The binder, an antibody Fv, covered a two-part surface on a nucleotidyltransferase domain-containing protein from Synechococcales. Its light chain (LC) lay against a leucine-rich patch formed by a helix and the C-terminal segment, and its heavy chain (HC) faced neighbouring lysine and arginine side chains. All structures and effects on binding were computed, and none was confirmed by experiment.

Target sequence: MAPLDPHHAVLRRQWAAEVRQLEQRRLQLLSAAAEAAGCLRRRWPCLKEVWLFGSVLESKRFRRHSDIDLAVEGLAPADQSEAMGLVEQVLDRNLETAGEPGCSIDLVRLEDLDPHWRQRIRQRALQLA

Starting design: VH: DVQLQESGPSLVKPSQTLSLTCSVTGDSISSGDWSWIRKFPGNRLEYMGFVDYSGGADYNPSLKSRISITRDTSKNQYYLDLNSVTTEDTATYYCANDDLVYWGQGTLVTVSA VL: DIVLTQSPATLSVTPGNSVSLSCRASQSIEMNLHWYQQKSHESPRLLIKYIKYRLSGIPSRFSGSGSGTDFTLSINSVETEDFGMYFCQQDRQYPYTFGGGTKLEIK

Numbering runs sequentially along each chain, and residues without an HC or LC label belong to the target. Each mutant was built on and compared with the reference, the best design up to that point.

## Mutant 1: HC D58I/LC R54Y

HC D58 in CDR-H2 had no steady target contact, while LC R54 in CDR-L2 made a backbone-to-backbone hydrogen bond with Q127. The predicted effect of the pair was to weaken binding, and it was dropped. The Q127 bond survived and HC I58 stayed clear of the target, but HC S31 lost its backbone hydrogen bond to R61. The contacts did not reveal which replacement was responsible.

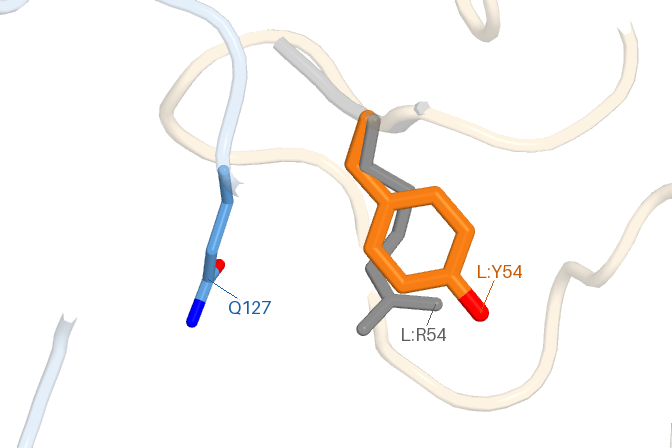
LC R54Y beside Q127, with the old side chain gray, the new one orange and target residues blue. Here and below, any dashes link polar atoms that lie close in one sampled model; a bond that most other predictions lack is treated as absent in the text.

## Mutant 2: LC L55I/Y96Q

LC L55 packed against L126, and LC Y96 in CDR-L3 had no lasting target contact. Relative to the reference, predicted affinity was lowered, so neither replacement was kept. LC I55 still met L126 and LC Q96 found no partner, leaving the decline unexplained.

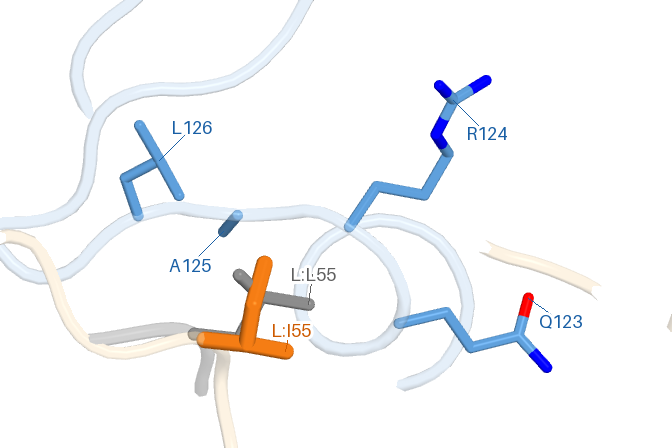
LC L55I with Q123, R124, A125 and L126.

## Mutant 3: HC D99E

HC D99 in CDR-H3 formed a salt bridge with R124. Modelled binding held about steady, and the aspartate was retained. Glutamate made the same bridge, suggesting that the flexible arginine could accommodate an acid one methylene longer.

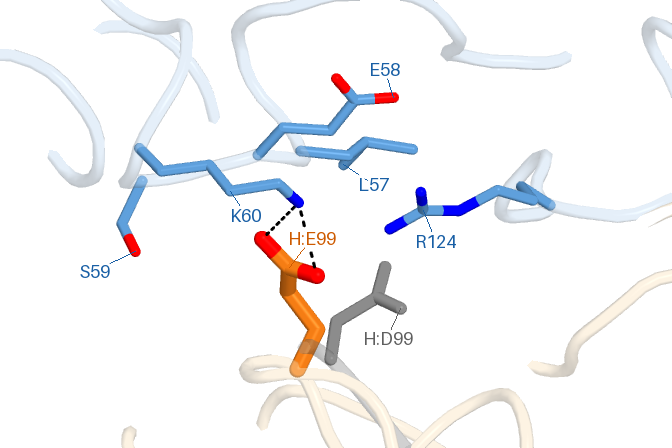
HC D99E with the L57–K60 loop and R124.

## Mutant 4: LC Y50V

LC Y50 in CDR-L2 hydrogen-bonded to R26 and packed against L27, L30 and L126. The model expected binding to fall sharply, and the mutant was discarded. No reliable pose emerged. Valine probably failed because it has neither a ring to span the leucines nor a hydroxyl to offer R26.

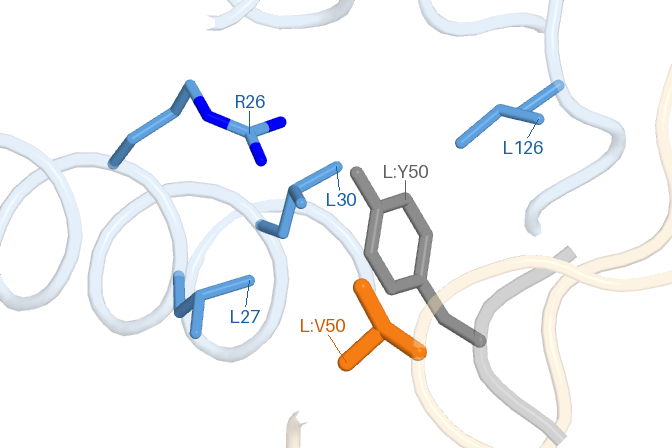
LC Y50V with R26, L27, L30 and L126.

## Mutant 5: HC S31Y/D33V

In CDR-H1, the backbone of HC S31 hydrogen-bonded to R61, and HC D33 both packed and formed a salt bridge with K60. The replacements yielded a looser predicted binder and were set aside. HC Y31 made no steady contact, and HC V33 touched K60 without pairing with its charge. Either lost polar interaction could have contributed.

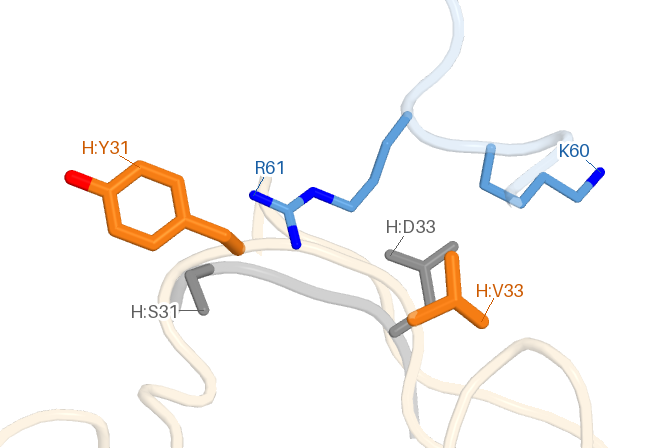
HC S31Y/D33V with K60 and R61.

## Mutant 6: HC V101F

HC V101 in CDR-H3 only grazed Q123 and R124. Phenylalanine was expected to improve binding, and this mutant became the reference. The ring packed against both residues and LC L55 gained contact with R124, although the HC S31 bond to R61 disappeared. The larger, flat side chain probably filled space that valine had left open.

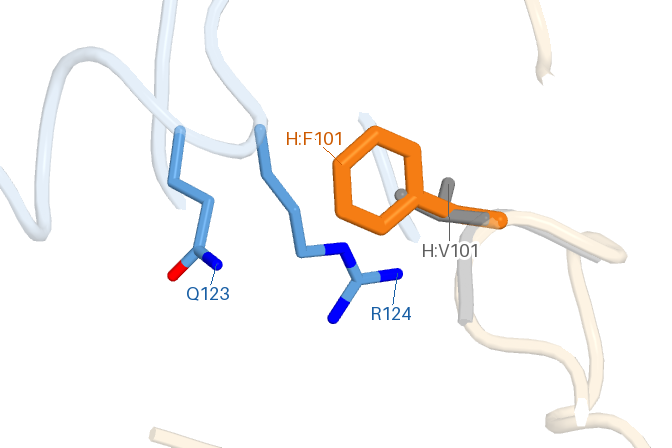
HC V101F with Q123 and R124.

## Mutant 7: HC D99N/LC L55N

HC D99 paired with R124, while LC L55 now rested on R124 and L126. Predicted binding deteriorated, and the reference stood. HC N99 hydrogen-bonded to the L57 backbone instead, LC N55 merely brushed A125 and L126, and HC F101 lost Q123. New contacts from HC D1 to Q119 and Q123, and from HC D27 to R124, did not compensate. Removing the CDR-H3 charge was a plausible cause, though it was not tested alone.

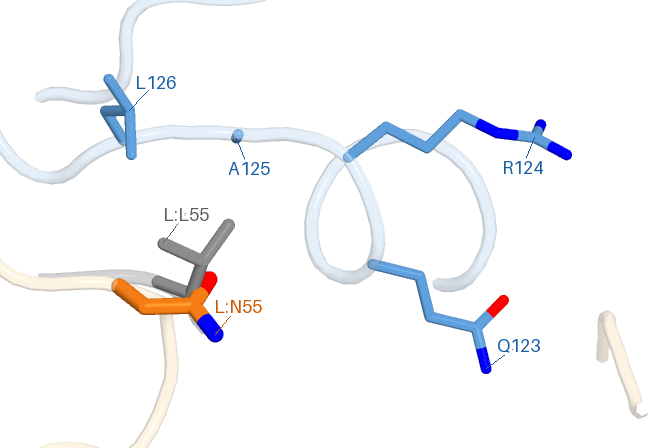
LC L55N with Q123, R124, A125 and L126.

## Mutant 8: HC F101E/LC N32I

HC F101 lay against Q123 and R124, and LC N32 in CDR-L1 scarcely reached E23 and L27. Together the replacements greatly weakened computed binding and were rejected. The complex could not be placed with confidence. Losing the ring's packing may have outweighed any attraction between glutamate and R124, but the isoleucine's share was unknown.

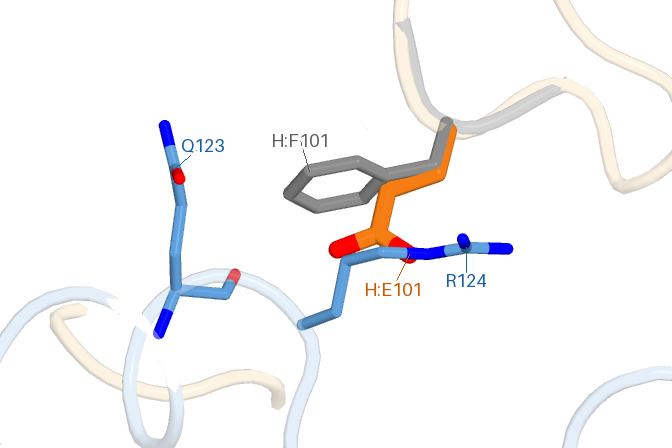
HC F101E laid onto the reference pose, with Q123 and R124.

## Mutant 9: HC Y102F/LC Y50K

HC Y102 in CDR-H3 packed against R124, and LC Y50 linked R26 with the leucine patch. Predicted affinity ended far below the reference, so both tyrosines stayed. There was no dependable pose. Lysine would remove the LC ring and put a positive charge near R26, a likelier problem than the missing HC hydroxyl.

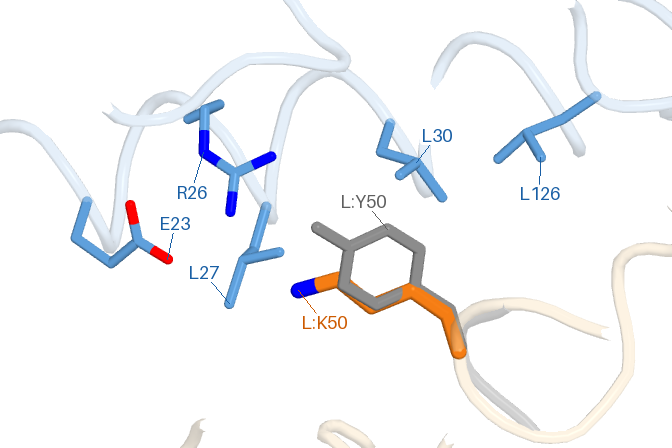
LC Y50K laid onto the reference pose, with E23, R26, L27, L30 and L126.

## Mutant 10: LC K49I/Y53I

Framework residue LC K49 leaned on L126, and LC Y53 in CDR-L2 covered L30, A34, L126 and L128. The outlook was for binding to deteriorate severely, and the pair was abandoned. The binding mode became uncertain. Isoleucine is hydrophobic but short and branched, and perhaps could not match the lysine's reach or the tyrosine's breadth.

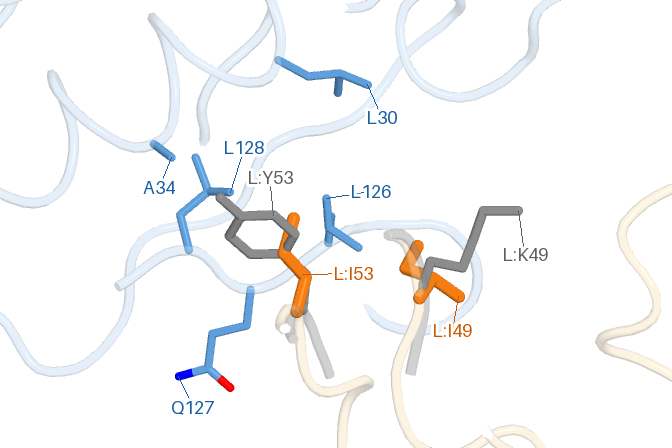
LC K49I/Y53I with L30, A34, L126, Q127 and L128.

## Mutant 11: LC N32L/R54K

LC N32 sat at the edge of E23 and L27, and LC R54 held Q127 through its backbone. The model expected binding to rise, and both replacements entered the reference. LC L32 packed against L27, LC K54 kept the Q127 bond, and HC S31 regained R61. HC D98 lost its packing with K60, and LC S56 its hydrogen bond to the R122 backbone. Leucine meeting leucine was a plausible source of the gain, although neither replacement was isolated.

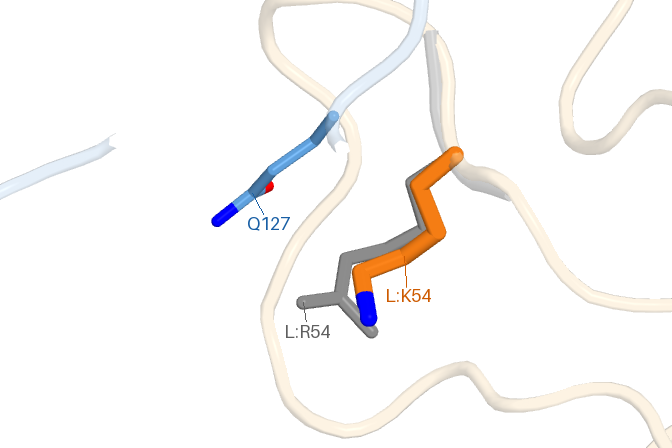
LC R54K beside Q127.

## Mutant 12: HC D33S/LC L32I

HC D33 made packing and ionic contacts with K60, and LC L32 touched L27. These replacements gave a looser binder in the model and were not carried forward. HC S33 kept only the packing. LC I32 still reached L27, but neighbouring LC M31 no longer did. The missing charge, the altered branching or both may have been responsible.

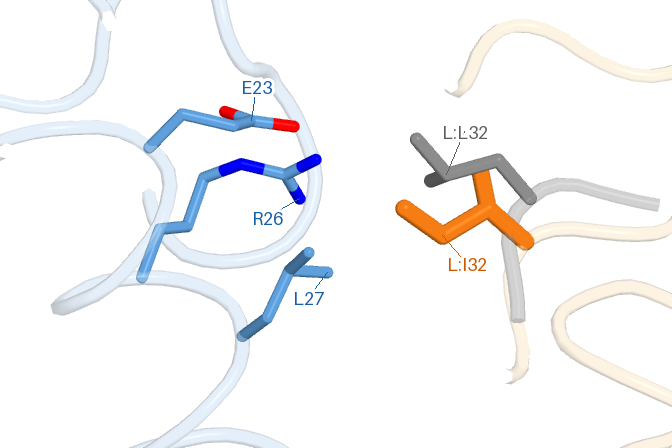
LC L32I with E23, R26 and L27.

## Mutant 13: LC K49R/Y50R

LC K49 and LC Y50 both contacted L126, with the tyrosine also engaging R26, L27 and L30. The arginines were expected to weaken binding substantially, and the reference was unchanged. No credible pose was found. As with valine and lysine, losing LC Y50 could have been enough, so little was learned about LC R49.

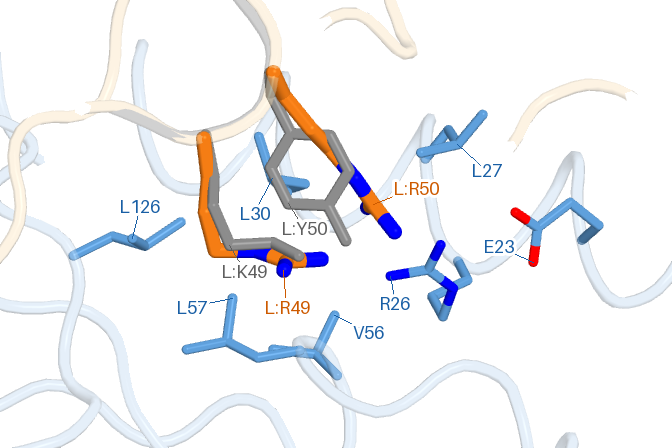
LC K49R/Y50R laid onto the reference pose, with E23, R26, L27, L30, V56, L57 and L126.

## Mutant 14: HC F101L/LC L55E

HC F101 packed against Q123 and R124, and LC L55 against R124 and L126. The modelled effect was a large loss of binding, and neither replacement was adopted. The pose was unreliable. Leucine may have been a poor substitute for the ring, or glutamate may have been costly to bury beside L126.

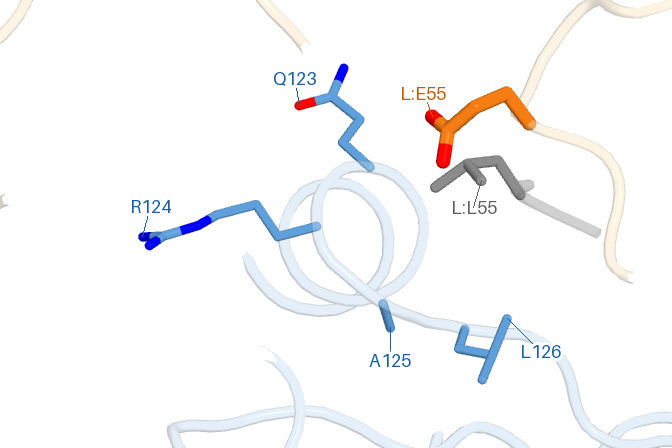
LC L55E with Q123, R124, A125 and L126.

## Mutant 15: HC G32D/LC L55G

HC G32 in CDR-H1 had no steady contact, and LC L55 still rested on R124 and L126. Predicted affinity was raised, making this mutant the reference. HC D32 formed a salt bridge with R124, while LC G55 only skimmed W51, A125 and L126.

The heavy chain's contacts also shifted. Backbone hydrogen bonds to Q123 and R61 now came from HC V2 and HC S30, displacing bonds from HC D1 and HC S31. HC F50 gained packing with K60, and HC D33 lost its salt bridge there. The added acid probably helped, and glycine may have allowed room to resettle, but their effects were not separated.

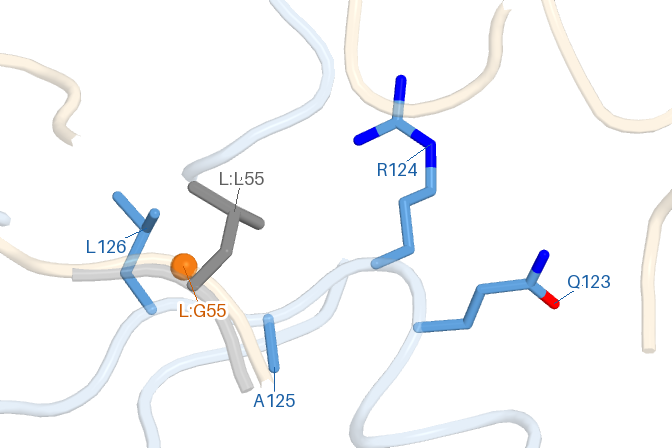
LC L55G with Q123, R124, A125 and L126.

## What the predictions favored

The best design carried HC G32D/V101F and LC N32L/R54K/L55G. Its interface was confidently modelled, and its predicted binding was far better than that of the starting design.

Final design: VH: DVQLQESGPSLVKPSQTLSLTCSVTGDSISSDDWSWIRKFPGNRLEYMGFVDYSGGADYNPSLKSRISITRDTSKNQYYLDLNSVTTEDTATYYCANDDLFYWGQGTLVTVSA VL: DIVLTQSPATLSVTPGNSVSLSCRASQSIEMLLHWYQQKSHESPRLLIKYIKYKGSGIPSRFSGSGSGTDFTLSINSVETEDFGMYFCQQDRQYPYTFGGGTKLEIK

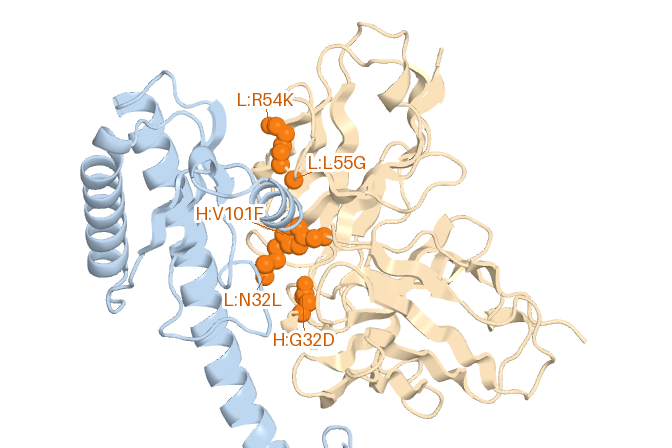
The final complex, with the target pale blue, the binder pale orange and side chains that differ from the start as orange spheres.

On the leucine patch, the predictions favored broad aromatic coverage. LC Y50 had the clearest support, and LC Y53 and LC K49 were sensitive as a pair. Leucine at LC 32 extended the coverage over L27. LC 54 bound Q127 through its backbone, and LC 55 did not need a large side chain, at least alongside HC D32.

On the basic side, they favored acids and rings. HC D32 and either aspartate or glutamate at HC 99 suited R124, while HC D98 paired with K60. HC F101, the only replacement to improve predicted binding when tested alone, ended against L57, R124, A125 and L126, beside HC Y102.

The changes to avoid were small or positively charged residues at LC 50 and, less certainly because they came in pairs, loss of the HC 101 ring or of the acids at HC 33 and HC 99.